# A nanobody interface on a DUF4468 protein

The target is a DUF4468 domain-containing protein from Bacteroidota, and the sequence used may represent one domain of it. The site is a patch of strands bordered by loops and helical segments, with aromatic, aliphatic and charged side chains. The binder is a nanobody, numbered sequentially along its chain rather than by an antibody scheme.

Target sequence: MSKTVFCISFLSFFLFSTCFSQEVTMEKTIDYLNKKLQGKCKISLKSLATIEFLQENQVYREDKFHLQSLDPSLVIFIPEDNVVKLSCVADEEECFARWIYKNDIKRYYSRLNIPTEGLDEKSIQGIEKAFKHMIKLSLEPDYKLYEFFE

Starting nanobody: QVQLVESGGGLVQAGDSLRLSCAASGRRIPLYVMAWFRQAPGKEREFVAAISLLLEDTYYADSVRGRFTISKDNAKNTVNLRMNSLKSEDTAIYYCAASNRSRRRGIPNEDDYSYWGQGTQVTVSS

Co-folded model of the target and the binder:
């Protein structure tokens, strides 16, 4: 008898769990990042990615951007500043629409620093991988999260 | 790639109002600026208005400032140009244009718009 049919009992559970748990979706990636970055920033994705930055549990800044404008190879931890840096595809392209609430400053920027102060090395590595994965998922032609605004 | 389709052109009398729309569709490409240009017969194409899509700052040519309003509708993924107090001098083919490149400040130069619509005629009779 095919072990595919037996997956419902034990092998089916492992096969479904393995297939289910091996798929790292955009939703799981964002949930992972929001859990690791709790209290520092909050990430959401509609047609645009939005990162709200927190100080003392108050949002003081938001960055809006297209994930497709980022370079996944330039997601890198900068130890001197305790940040994971995100960068636009081209140095001269400013793809982060930043709104700083206090002074109502709205400008485009070419880089975005994710605060990592107080996080252990394993968490920082996971954050790097998650941002790289999030950008790569947005670049895949068959992924439904990349559909144009309809 | 990206397809821009203008609508809303027509024949109106001086003093009337008219609303142009530009719908962007196609493969998902990041767009940062959408603009309107116009070209009257025998003249060079000229800038009319632009909007920075993520920051929503707006820019106008002096000849239309105070009469025209550019806005976007995020739900419909369109950009609109409301034209009030139309003059015969506003008679032109109006083109929608878009840039997939972000800019440090302001709007891109005309040569930096990668996507253009086919245009819609606006005729203002006296």
């Amino acid at each position: 008898m095919s072990k595919t049919v037996f997956c419902i009992s034990f092998l089916s559970f492992f096969l479904f769990s393995t297939c289910f748990s091996q798929e790292v979706t955009m939703e799981k990636t964002i949930d992972y990042l929001n859990k690791k970055l709790q209290g520092k920033c909050k990430i959401s994705l509609k047609s645009l990615a939005t990162i709200e930055f927190l100080q003392e549990n108050q949002v003081y800044r938001e960055d809006k951007f297209h994930l497709q404008s980022l370079d996944p190879s330039l997601v890198i931890f900068i130890p001197e500043d305790n940040v994971v840096k995100l960068s636009c595809v081209a140095d001269e392209e400013e793809c982060f629409a930043r709104w700083i609430y206090k002074n109502d400053i709205k400008r485009y920027y070419s880089r975005l620093n994710i605060p990592t102060e107080g996080l252990d090395e394993k968490s920082i590595q996971g954050i790097e991988k998650a941002f790289k994965h999030m950008i790569k998922l947005s670049l895949e032609p068959d992924y439904k999260l990349y559909e144009f605004f309809e | 790639q990206v397809q821009l389709v203008e609508s809303g052109g027509g024949l109106v009398q001086a003093g009337d109002s008219l609303r142009l729309s530009c719908a962007a569709s196609g493969r998902r490409i990041p767009l940062y600026v959408m603009a309107w240009f116009r070209q009257a017969p025998g003249k060079e194409r000229e800038f009319v208005a632009a909007i920075s899509l993520l920051l929503e700052d707006t820019y106008y040519a002096d000849s239309v400032r105070g009469r025209f309003t550019i806005s976007k509708d995020n739900a419909k993924n369109t950009v609109n140009l409301r034209m009030n107090s139309l003059k015969s001098e506003d008679t032109a083919i109006y083109y929608c244009a878009a840039s997939n490149r972000s800019r440090r400040r302001g709007i891109p130069n005309e040569d930096d718009y990668s996507y253009w619509g086919q245009g819609t005629q606006v005729t203002v009779s006296s």

All structures and binding changes described here are computed, not observed. Each step is compared with the working design, the best found up to that point.

## The loops around target H66 and Y108

Step 1 applies R28N/L54E to the starting nanobody, and predicted affinity falls sharply. Binder R28 has no stable contact, but L54, in CDR2, lies against target L48, F65, H66, A97 and Y108, and its backbone hydrogen-bonds to Y108. The variant cannot be placed reliably on the target. Burying a carboxylate among these largely nonpolar neighbors is a plausible cost.

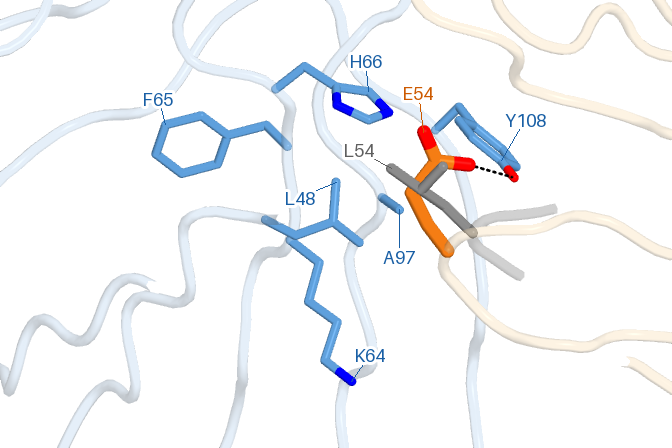
L54E near target L48, F65, H66 and Y108, with the old side chain gray, the new one orange and target residues blue. These views use one predicted model apiece and draw its polar contacts as dashes; the description keeps to bonds found in a majority of the models.

Step 2, R28L/Y32R/L54M, also brings a large fall in predicted affinity. Binder Y32, in CDR1, rests on target H66, C95 and Y108 and hydrogen-bonds to S69. Arginine lacks its ring, while methionine keeps the hydrophobicity of L54 but not its branched shape. No dependable binding mode emerges, and either replacement could be responsible.

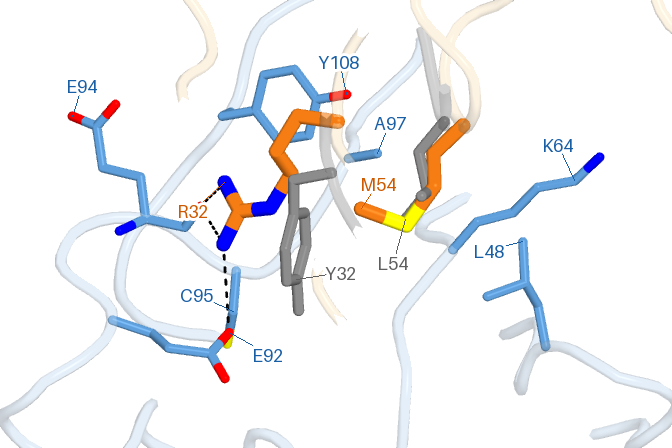
L54M and Y32R with target L48, E94, C95, A97 and Y108.

With Y32N/L54F in step 3, predicted affinity falls steeply and the complex is again uncertain. Asparagine is probably too short to span the target surface from S69 to Y108, and phenylalanine may be too bulky for the space leucine fills.

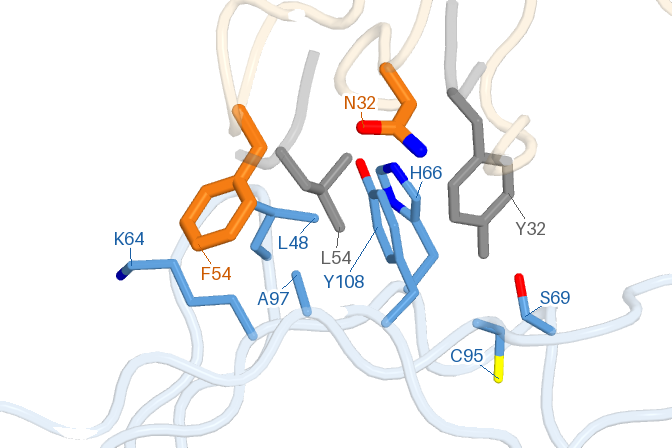
L54F and Y32N among target L48, H66, S69, C95 and Y108.

Predicted affinity falls less drastically with step 4, G26T/P30T/R105W. Binder positions 26 and 105 make no lasting contact before or after. P30 lies against target H66 and Q68, whereas threonine keeps only H66, and binder Y32 loses its own packing on H66. The rigid proline may help hold CDR1 in position, although replacing G26 could also disturb the loop.

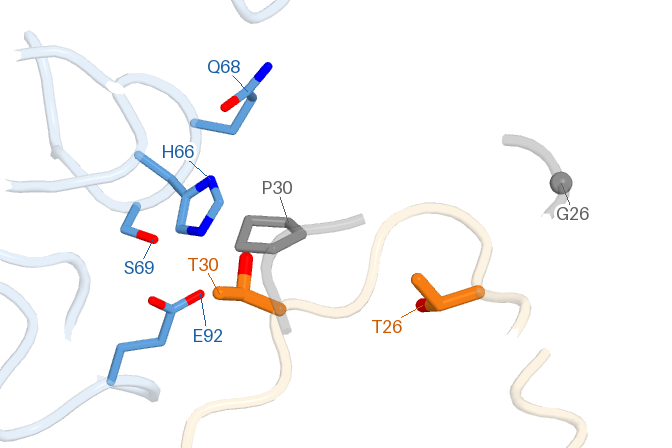
P30T and G26T with target H66, Q68 and S69.

In step 5, Y32E/R104H makes predicted affinity fall a long way. Binder R104, in CDR3, meets target E94 through a salt bridge, packing and a backbone hydrogen bond. Shorter and mostly neutral, histidine is a poor salt-bridge partner, and glutamate at 32 puts a charge where a ring was. The model finds no convincing placement.

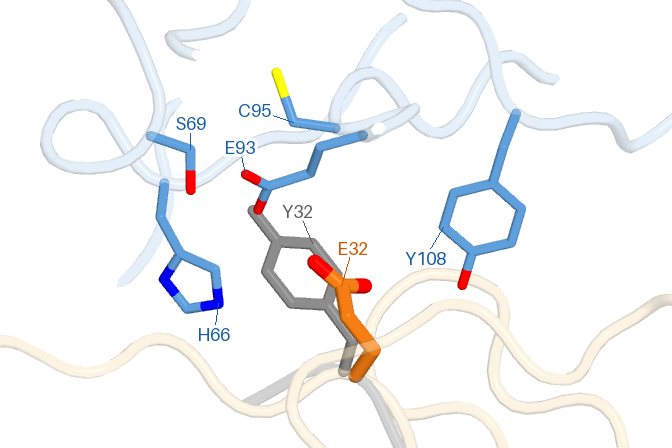
Y32E beside target H66, S69, C95 and Y108.

Step 6 combines R28Q/L31T/L54F, and the fall in predicted affinity is large. Binder L31 only grazes target H66 and R28 has no regular partner, so suspicion rests on L54. Leucine's shape may matter beyond its hydrophobicity, but with no trustworthy structure for the variant this remains an inference.

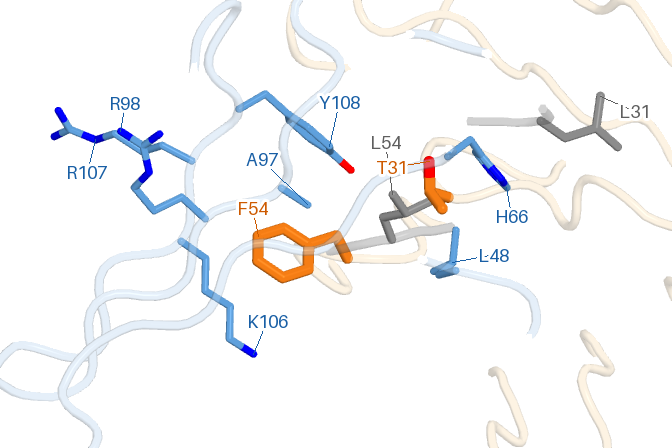
L54F and L31T with target L48, H66, A97 and Y108.

Under R28D/P30Y/Y32H, step 7, predicted affinity falls heavily. Both binder residues that pack on target H66 from CDR1 are replaced, and the binding mode is unresolved. Histidine keeps a ring at 32 but lacks tyrosine's reach toward target S69, while a tyrosine at 30 gives up proline's backbone constraint.

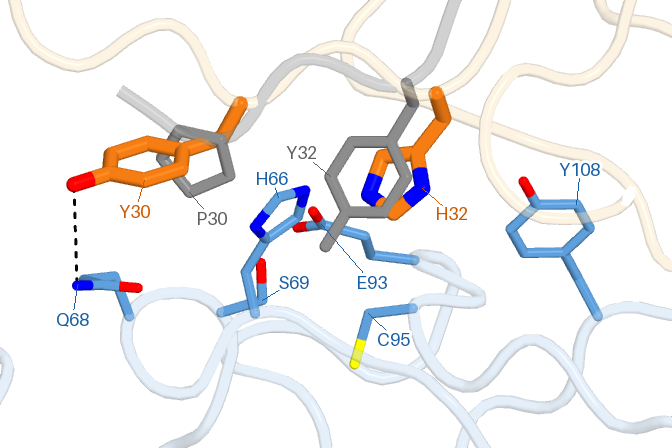
Y32H and P30Y near target H66, Q68, S69 and Y108.

Step 8 is G26H/Y32E, and predicted affinity again falls sharply, with no reliable complex. Binder G26 has no steady partner, which points to the loss of Y32 packing on target H66, C95 and Y108. An effect of histidine on loop shape cannot be excluded.

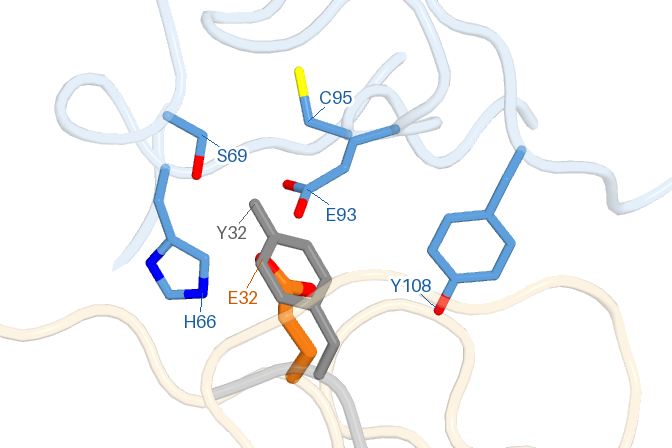
Y32E with target H66, S69, E93, C95 and Y108.

## Binder positions 31 and 52

In step 9, L31V/S52K/R103T, predicted affinity rises. Binder V31 lies against target F148, where leucine only brushed H66. K52 trades serine's hydrogen bond to target Y108 for packing, and T103, like the arginine before it, stays peripheral near target E94.

Elsewhere, binder V2 gains target F148, and binder M34 and L53 gain F149. Binder Y32 loses its packing on target Y108, and L54 its packing on H66 and Y108. The new hydrophobic contacts may outweigh these losses, though no single replacement can be credited. All three enter the working design.

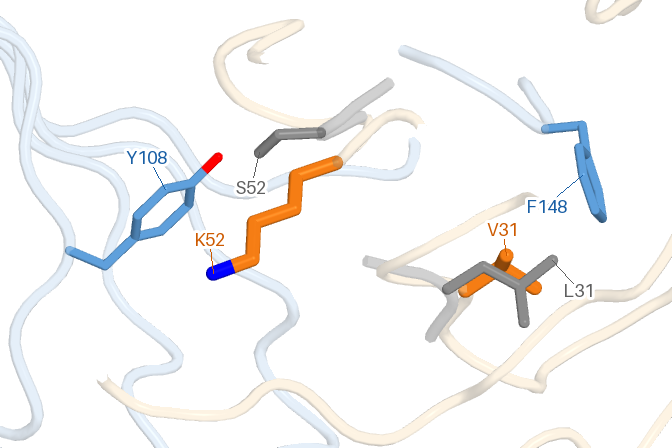
L31V and S52K with target Y108 and F148.

Step 10 applies V31L/K52D, and predicted affinity rises again. The nanobody shifts, giving up contacts from its V2, A24 and M34 to target F148 and F149, while its Y32 and L54 recover their lost packing. The restored L31 makes a backbone hydrogen bond to target H66, and D52 both packs against and hydrogen-bonds to target Y108.

A short carboxylate is well suited to accept a bond from a tyrosine hydroxyl, and may also suit a surface bearing target K64 and K106. The working design now carries S52D/R103T relative to the start.

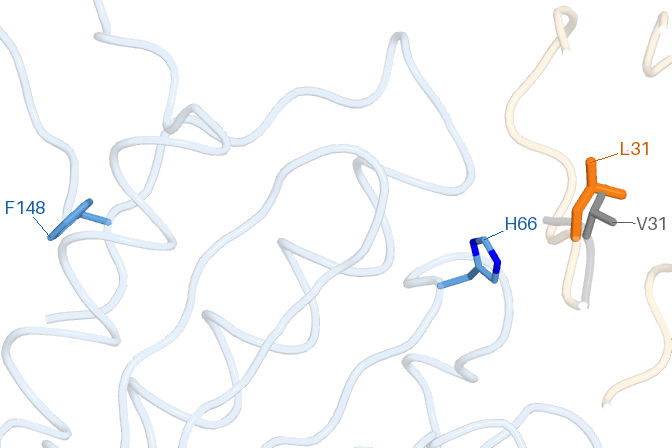
V31L with target H66 and F148.

## CDR1 and the CDR2 edge facing target K106

Predicted affinity falls markedly with Y32Q/D57P in step 11. Binder Q32 keeps target Y108 but loses H66, C95 and S69, and proline removes the salt bridge from binder D57 to target K106. The salt bridge from binder E56 to target K64 also goes, as does the packing of binder P30 on Q68 and R104 on E94. Losses across the loops suggest that the whole fit loosens.

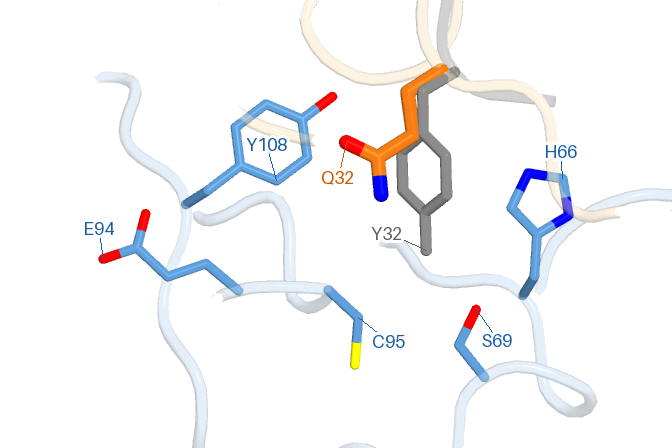
Y32Q among target H66, S69, C95 and Y108.

Step 12 introduces P30S/Y32S, and predicted affinity falls. Binder S30 keeps target H66 but not Q68, and S32 merely skims H66. Binder R104 gains packing on target Y108 as L54 loses it. Serine's hydroxyl apparently cannot substitute for tyrosine's without the ring that carries it, although the contacts do not explain why this fall is milder than with other replacements of Y32.

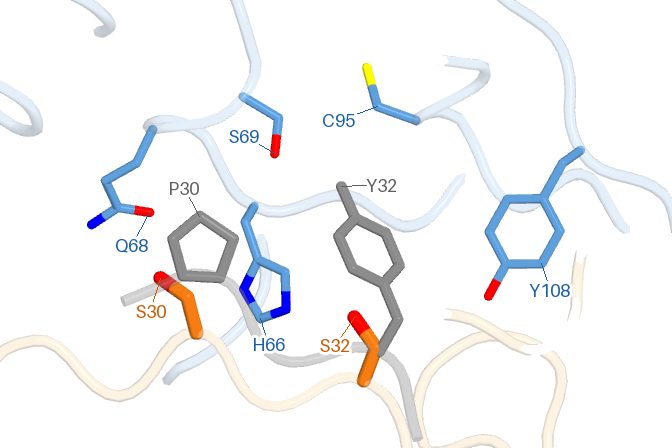
Y32S and P30S near target H66, Q68, S69 and Y108.

R28G/L55Y/S102L, step 13, produces a steep fall in predicted affinity. Binder L55 lies on target A97, K106, R107 and Y108, with a backbone hydrogen bond to K106. Tyrosine gives up R107 and that bond, but packs on target R98 and W99 and hydrogen-bonds to the backbone of A97, R98 and W99. Binder position 28 stays marginal, and 102 still rests on target Y108.

Meanwhile, packing is lost between binder P30 and target Q68, D52 and Y108, and L54 and H66. The larger ring may win its own contacts by displacing its neighbors, so a well-connected side chain need not improve a design.

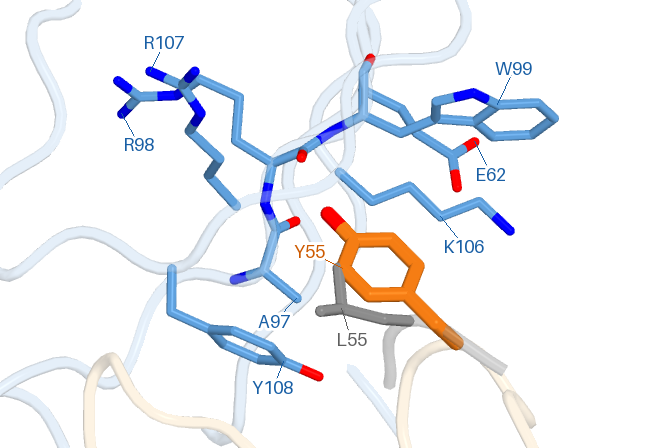
L55Y with target A97, R98, W99, K106, R107 and Y108.

In step 14, Y32N/L53R/L55G, predicted affinity falls greatly, and the model settles on no clear complex. Binder L53 has only a glancing contact with target L48. The likelier costs are the missing ring at 32 and a glycine at 55, with no side chain to cover target A97 and Y108.

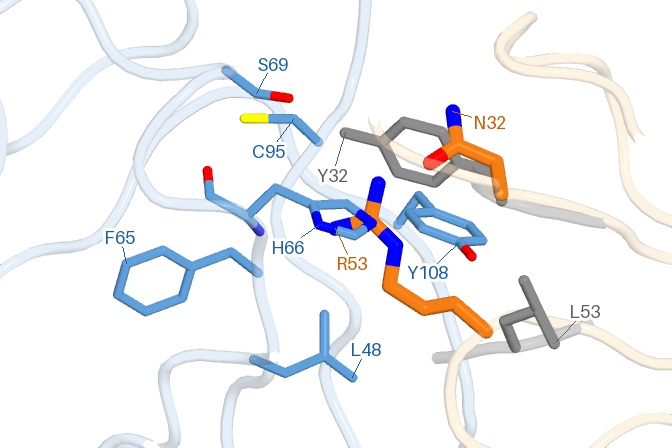
Y32N and L53R, laid onto the working design's pose, with target L48, H66, S69 and Y108.

Step 15, R28Y/R105T, leaves predicted affinity essentially unchanged. Binder R28 lightly touches target Q68 and S138, whereas Y28 packs on H66, Q68 and L145 and hydrogen-bonds to H66. Position 105 stays out of contact. The nanobody shifts, and it is unclear why the added contacts bring no gain. Neither replacement is kept.

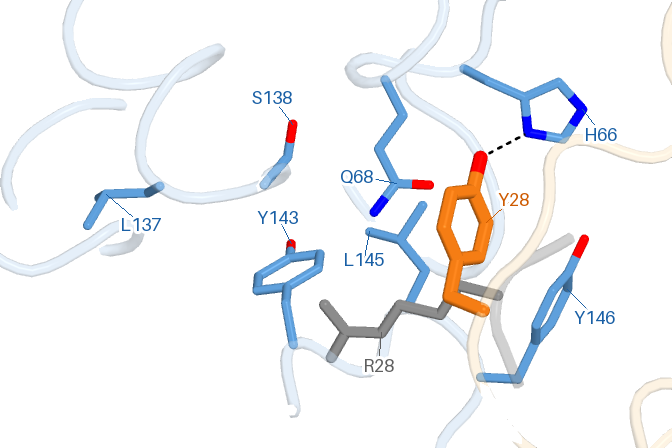
R28Y beside target H66, Q68, S138 and L145.

## The interface as a whole

The best design is that of step 10, carrying S52D/R103T. Its predicted affinity is far above that of the start, and its interface is modeled with confidence.

Final nanobody: QVQLVESGGGLVQAGDSLRLSCAASGRRIPLYVMAWFRQAPGKEREFVAAIDLLLEDTYYADSVRGRFTISKDNAKNTVNLRMNSLKSEDTAIYYCAASNRSTRRGIPNEDDYSYWGQGTQVTVSS

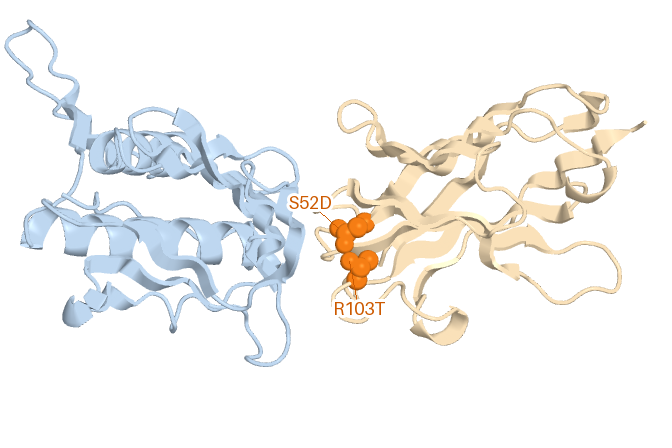
The final complex, with the target pale blue, the binder pale orange and the side chains that differ from the start as orange spheres.

The predictions favor a binder that covers target H66 and Y108 together. Tyrosine at binder position 32 spans them and reaches S69, proline at 30 covers H66 and Q68, and the backbone of L31 bonds to H66. Leucines at 54 and 55 fit the surface around target L48, A97 and Y108, which a small S102 also touches.

Around this core, the favored binder has aspartate at 52 for target Y108, acidic residues at 56 and 57 for K64 and K106, and arginine at 104 beside E92 and E94. T103 accompanies the improvement without a clear role, and extra contacts from position 28 show no predicted benefit.

The changes to avoid are replacing binder Y32 or P30, altering the size, shape or charge of L54 or L55, and removing the carboxylate at 57. Because every step combines replacements, these preferences are inferred, and they are best supported for Y32 and L54, where losses recur with different accompanying changes.